Q: The target is a MarR family DNA-binding transcriptional regulator from Pseudomonadota: MNGENASSLDSNSQTDSNDYIFSEQVGHLLRKAYQRHMMIFQELSCEANLTSPQFVALCTIQSMGSCSITDIVTATAVDQATMRGVVERLKSKGWIDLSADPNDKRKVMISLSESGAALLDKMIPCAVDITEATMGSLNPAERVALIYLLKKMNDSGK

The starting design is a 73-residue minibinder: GREELIQEALRLLREAREAFRNSGYLSPKSINPYGARGVAGDEKKEEKMVRAMSEEEIKENIRATKELIAEIQ

The predicted pose of the binder on its target:
């Protein structure tokens, strides 16, 4: 019977009828918040061909300068297979440059191209709007607290 | 007055972000170039939001922000 009511992801997440706890579990709330953010990003992005993971990768590359795929994976927590796909698409769009590491010719180094840098500059006002929409009805103090708590949580267990 | 409350709220929010930036939870090598460049735009939206709030909401935001600063420090 629960299977028929589980046609949506949200109804599946509340399979314990004695307990509202699942709907309040942090993992579930984070998944929904992230999916909400992804939808908002697609709606408000200044560049229709840019996905949120691609944008995050470009920002990471800009911050690091020249870096490897492993450096980006570590910084973003996106798995390596997914990041290889992201990097290939960014290269094909001309937003990054690839070169060999002078100390290890098998190692690919990644840097931001001129057009990639221009794209990131274009994205700044859209990123502000995306943040505003993602935060929604949270008041200013709650917005600061949310960022603080998420970073505190992400650094736990290191 | 109301403008004084607005400026106090904005000052405390900036103070909270600075305390947060200097907390032990961020590595000095934290990568946030998108956030750094977007901060000015975010603060402009924040001021607009605070100015749209009622006086009671501003006072509550001041109280909550002070508590947050105390928790961070």
């Amino acid at each position: 019977m629960n299977g028929e009511n589980a046609s949506s992801l949200d109804s599946n997440s509340q399979t314990d009828s004695n307990d509202y706890i699942f709907s309040e579990q942090v993992g579930h709330l984070l998944r929904k918040a992230y999916q909400r953010h992804m939808m908002i990003f697609q709606e408000l992005s200044c560049e229709a061909n840019l996905t949120s993971p691609q944008f995050v990768a470009l920002c990471t590359i800009q911050s690091m300068g020249s870096c490897s795929i492993t450096d980006i994976v570590t910084a973003t927590a996106v798995d390596q297979a997914t990041m290889r796909g992201v990097v290939e698409r960014l290269k094909s769009k001309g937003w990054i440059d690839l070169s060999a590491d002078p100390n290890d010719k098998r190692k690919v180094m990644i840097s931001l191209s001129e057009s990639g840098a221009a794209l990131l500059d274009k994205m700044i006002p859209c990123a502000v709007d995306i943040t505003e929409a993602t935060m929604g009805s949270l008041n200013p103090a709650e917005r600061v607290a949310l960022i603080y708590l998420l970073k505190k949580m992400n650094d736990s267990g290191k | 007055g109301r403008e004084e409350l607005i400026q106090e709220a904005l000052r405390l929010l900036r103070e909270a972000r600075e305390a947060f930036r200097n907390s032990g939870y961020l590595s000095p090598k934290s990568i946030n170039p998108y956030g750094a460049r977007g901060v000015a735009g975010d603060e402009k939206k924040e001021e607009k939001m605070v100015r749209a709030m009622s006086e009671e909401e501003i006072k509550e935001n001041i109280r909550a922000t002070k508590e947050l600063i105390a928790e961070i420090q």

Where does it sit?

A: Mainly along the target's helical stretches from D121 to E132 and P140 to D155, and the loop between them. It also reaches the helix carrying target C59 and T60. All structures and binding outcomes here are computed predictions, not measurements.

Q: Take binder swaps P to V at position 33 and N to F at position 61. Loop residue P33 touches target C59, while N61, in helix 3, hydrogen-bonds to target N139 and meets P140 and A141. Weaker or stronger?

A: Far weaker, as predicted, with no reliable pose. Phenylalanine may crowd a snug polar site, but neither swap is tested alone. The start remains the current lead.

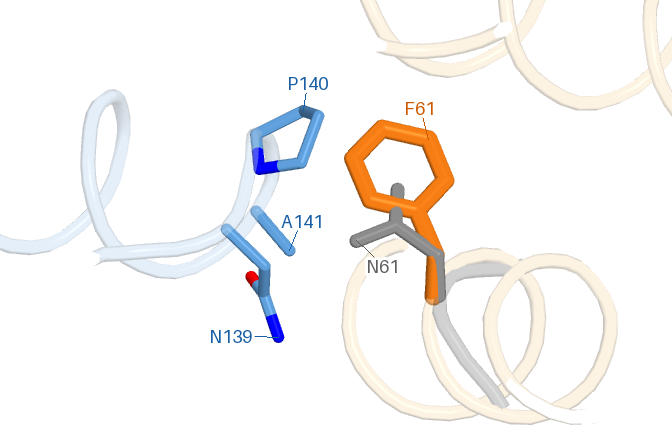
N to F at position 61, overlaid on the earlier pose, with the old side chain gray, the new one orange and target N139, P140 and A141 blue. These views use one predicted model apiece and draw its polar contacts as dashes; a bond that most other predictions lack is treated as absent in the text.

Q: Binder L13, in helix 1, rests against target P140 and A141. Does L to F at position 13 enhance binding?

A: No, it reduces predicted binding, and the binder's placement becomes uncertain. The ring is probably too bulky there.

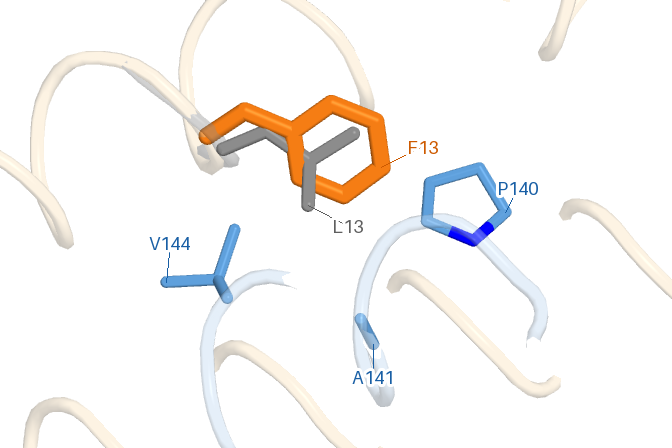
L to F at position 13, overlaid on the earlier pose beside target P140, A141 and V144.

Q: In helix 2, binder V50 touches target P140. Would the design bind better or worse after V to A at position 50?

A: Far worse, the prediction says, and no dependable pose emerges. Alanine likely leaves a gap against the proline ring.

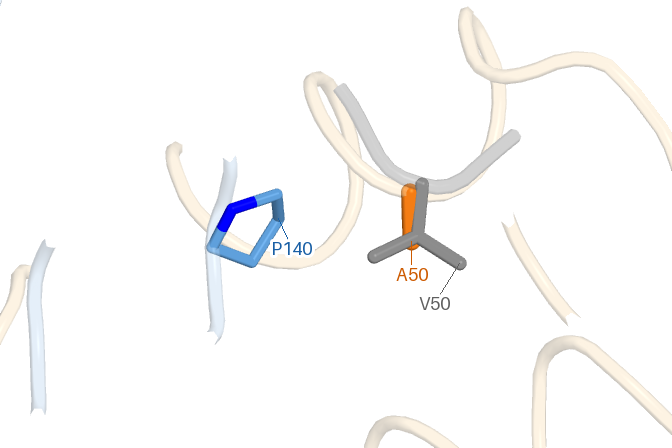
V to A at position 50, overlaid on the earlier pose beside target P140.

Q: Binder loop residue L26 lies against target K151. Weaker or stronger with L to G at position 26?

A: Predicted stronger, so this becomes the current lead. Glycine makes no lasting contact here, while binder N61 gains a hydrogen bond to the backbone of target A141. A more flexible loop may let the binder settle better.

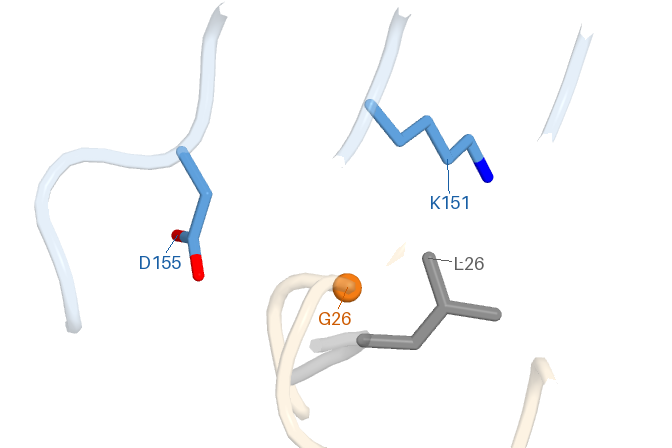
L to G at position 26, with target K151 and D155.

Q: Binder M49, in helix 2, spans target N139, P140 and R143. Does M to V at position 49 enhance binding?

A: No, predicted binding falls sharply, leaving no trustworthy pose. Short, branched valine probably cannot match methionine's reach.

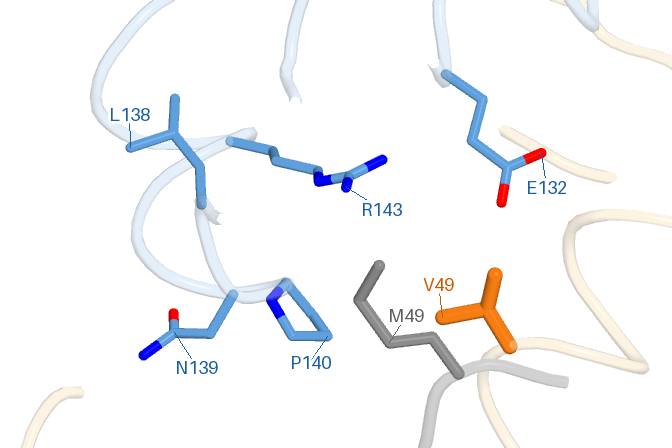
M to V at position 49, overlaid on the earlier pose near target N139, P140 and R143.

Q: Binder loop residue Y25 touches target Y148, K152 and D155. Better or worse after Y to E at position 25?

A: Neither, binding is expected to be similar, so the current lead stays. Glutamate holds no steady contact, and binder N61 loses its bond to the target A141 backbone. Both that bond and the tyrosine seem dispensable.

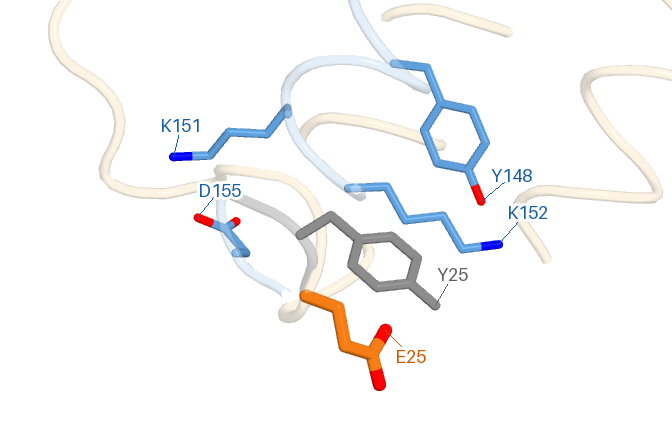
Y to E at position 25, with target Y148, K151, K152 and D155.

Q: In the same loop, I31 meets target T60 and A75. Weaker or stronger with I to T at position 31?

A: Neither, by prediction, and the swap is not kept. Threonine has no stable contact, while binder E71 gains a salt bridge to target K152. Either that compensates or the isoleucine adds little.

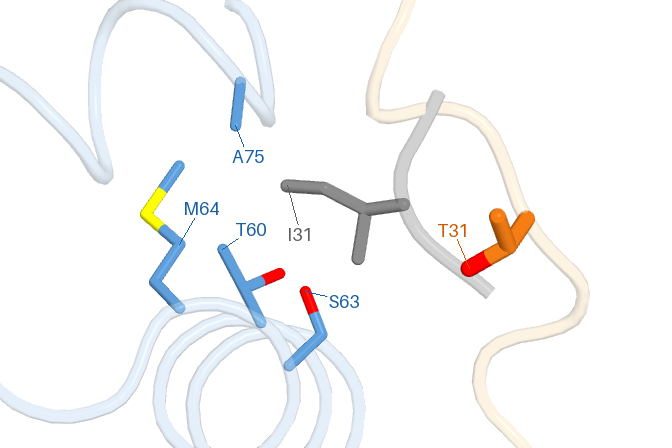
I to T at position 31, with target T60, S63, M64 and A75.

Q: Binder R17, in helix 1, leans on target V144. Binder N61 touches target P140 and A141 and hydrogen-bonds to N139 and the A141 backbone. Does R to E at position 17 with N to Y at position 61 enhance binding?

A: No, it greatly reduces modelled binding, with no convincing pose. An aromatic at 61 is again suspect, though the charge reversal at 17 could also be responsible.

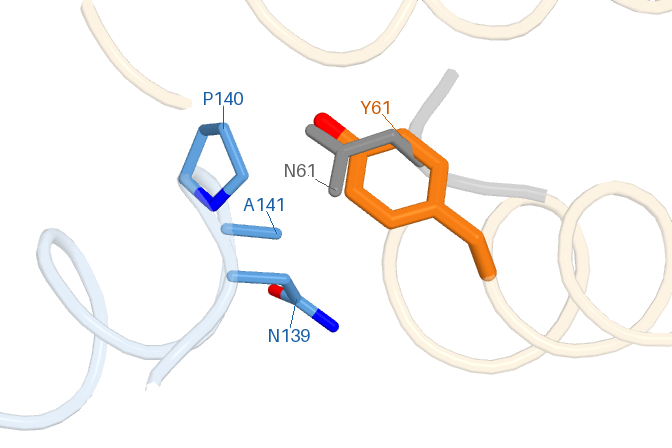
N to Y at position 61, with target N139, P140 and A141.

Q: Back to binder Y25, against target Y148, K152 and D155. Better or worse after Y to R at position 25?

A: Neither, predicted binding is similar, and tyrosine stays. Arginine finds no steady partner, and binder P33 loses touch with target C59. Tolerance of either charge suggests position 25 contributes little.

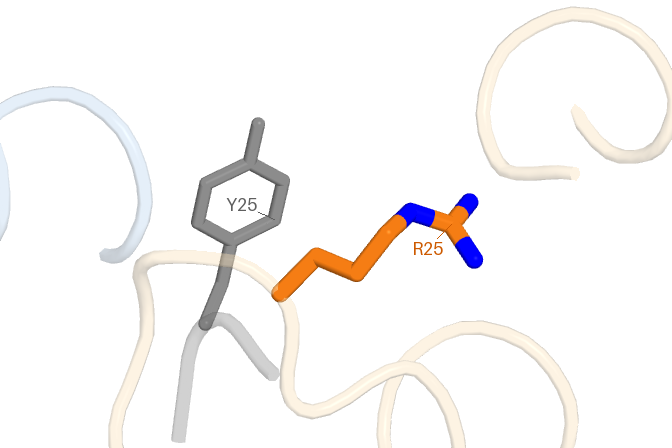
Y to R at position 25, with the old binder overlaid on the new pose and no target residue near enough to draw.

Q: Binder L68, in helix 3, covers target V144 and A145. Weaker or stronger with L to V at position 68?

A: Weaker, in the prediction. Valine keeps only target A145. Binder E71 gains the salt bridge to target K152, but that apparently cannot replace leucine's hydrophobic reach.

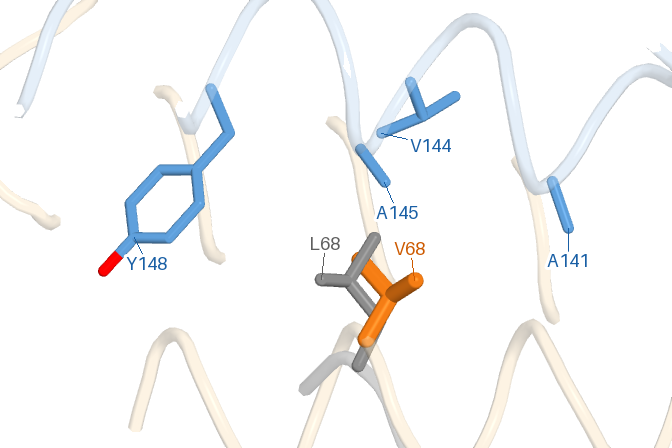
L to V at position 68, with target A141, V144, A145 and Y148.

Q: Binder D42, in helix 2, only grazes target V128 and T131. Does D to M at position 42 enhance binding?

A: Yes, it enhances predicted binding and joins G26 in the current lead. Methionine settles against target V128, whose nonpolar surface likely suits it better than a carboxylate.

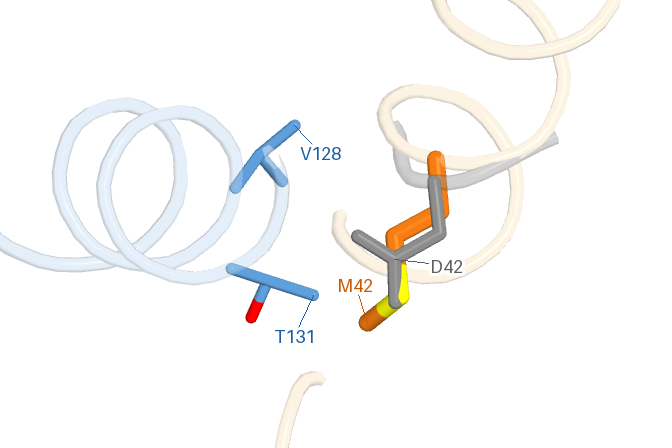
D to M at position 42, with target V128 and T131.

Q: Binder M49 contacts target N139, P140 and R143, and binder L68 contacts target V144 and A145. Better or worse after M to E at position 49 plus L to R at position 68?

A: Far worse, as modelled, with the pose unresolved. Burying charges at these packing sites is probably costly, though each swap's share is unknown.

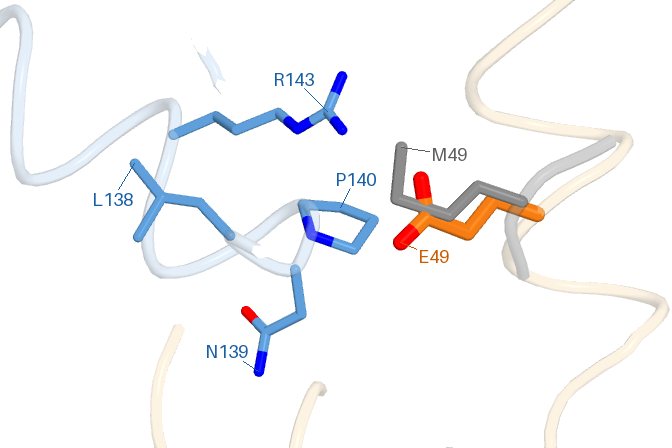
M to E at position 49, with target L138, N139, P140 and R143.

Q: Binder loop residue Y34 sits against target F55 and A127. Weaker or stronger with Y to W at position 34?

A: Neither, as predicted, so the current lead stands. Tryptophan keeps target A127 and trades F55 for T131, seemingly an even exchange.

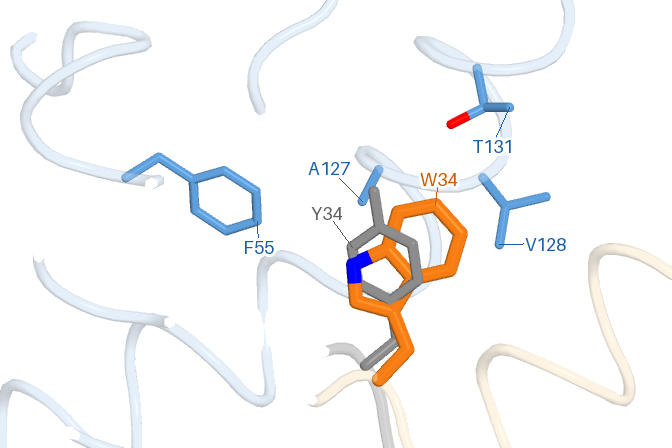
Y to W at position 34, with target F55, A127, V128 and T131.

Q: From that same tyrosine, on target F55 and A127, does Y to H at position 34 enhance binding?

A: No, it reduces computed binding. Histidine touches only target A127, suggesting that this spot needs a larger aromatic surface.

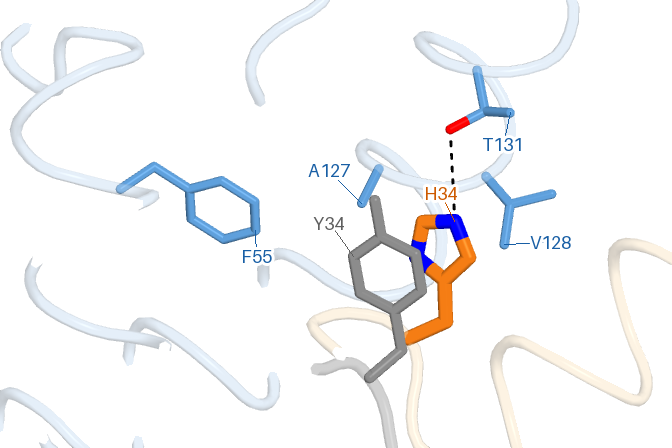
Y to H at position 34, with target F55, A127, V128 and T131.

Q: In binder helix 2, R37 forms a salt bridge with target D121 and touches I124. Binder K45 pairs with target D129 and touches V128. Better or worse after R to H at position 37 and K to R at position 45?

A: Worse, by prediction. Histidine keeps target I124 but loses the salt bridge, while arginine shifts its packing and pairing to target E132. The original charge pairs may fit better, but the swaps' effects cannot be separated.

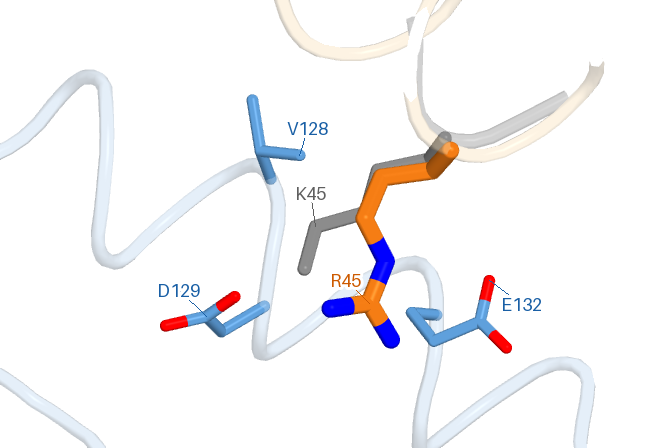
K to R at position 45, with target V128, D129 and E132.

Q: Binder G41, also in helix 2, scarcely reaches target V128. Weaker or stronger with G to L at position 41?

A: Predicted stronger, and the current lead takes it on. Leucine contacts target P125 and V128, plausibly filling a hydrophobic gap while steadying the helix.

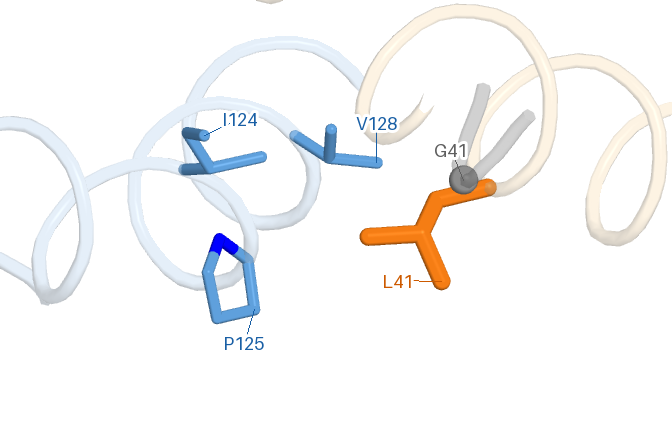
G to L at position 41, with target I124, P125 and V128.

Q: In binder helix 1, A9 has no regular target contact, while F20 lies against target I147, Y148 and K151. Does A to Q at position 9 with F to V at position 20 enhance binding?

A: Yes, predicted binding improves, and both are kept. Glutamine has no steady contact either, valine retains only target Y148, and binder N61 gains packing against target N139. These contacts do not clearly explain the gain, and neither swap can be credited alone.

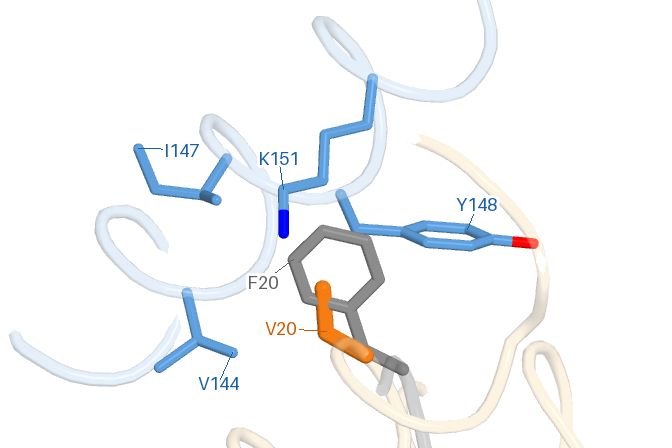
F to V at position 20, with target V144, I147, Y148 and K151.

Q: Which design is best overall?

A: The one carrying Q9, V20, G26, L41 and M42, which has a confidently modelled interface and is predicted to bind far better than the start: GREELIQEQLRLLREAREAVRNSGYGSPKSINPYGARGVALMEKKEEKMVRAMSEEEIKENIRATKELIAEIQ

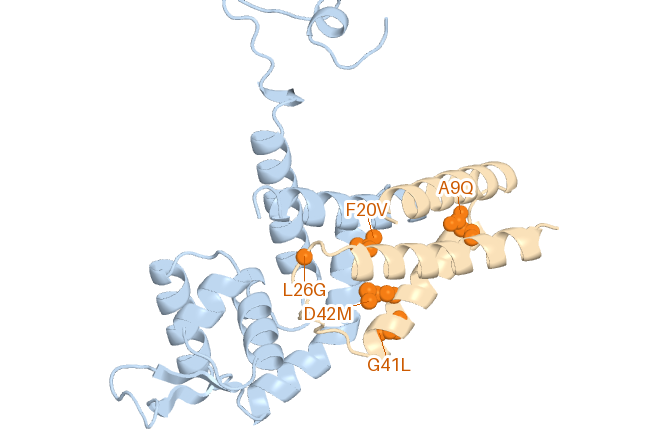
The final complex, with the target pale blue, the binder pale orange and side chains that differ from the start as orange spheres.

Q: What does this target want from a binder?

A: The predictions favor closely fitted nonpolar side chains: binder L13, M49 and V50 around target P140, binder L68 on target V144 and A145, and binder L41 and M42 over target V128. They also favor a large aromatic at binder position 34 and glycine at 26, while 25 and 31 tolerate the polar swaps tried. Support for binder R17, N61, the R37 and K45 pair, and Q9 with V20 is less direct, since it comes from combined swaps.

They disfavor added bulk at 13, shorter side chains at 49, 50 or 68, and a smaller ring at 34. More tentatively, they argue against aromatics at 61 and charges at 49 and 68.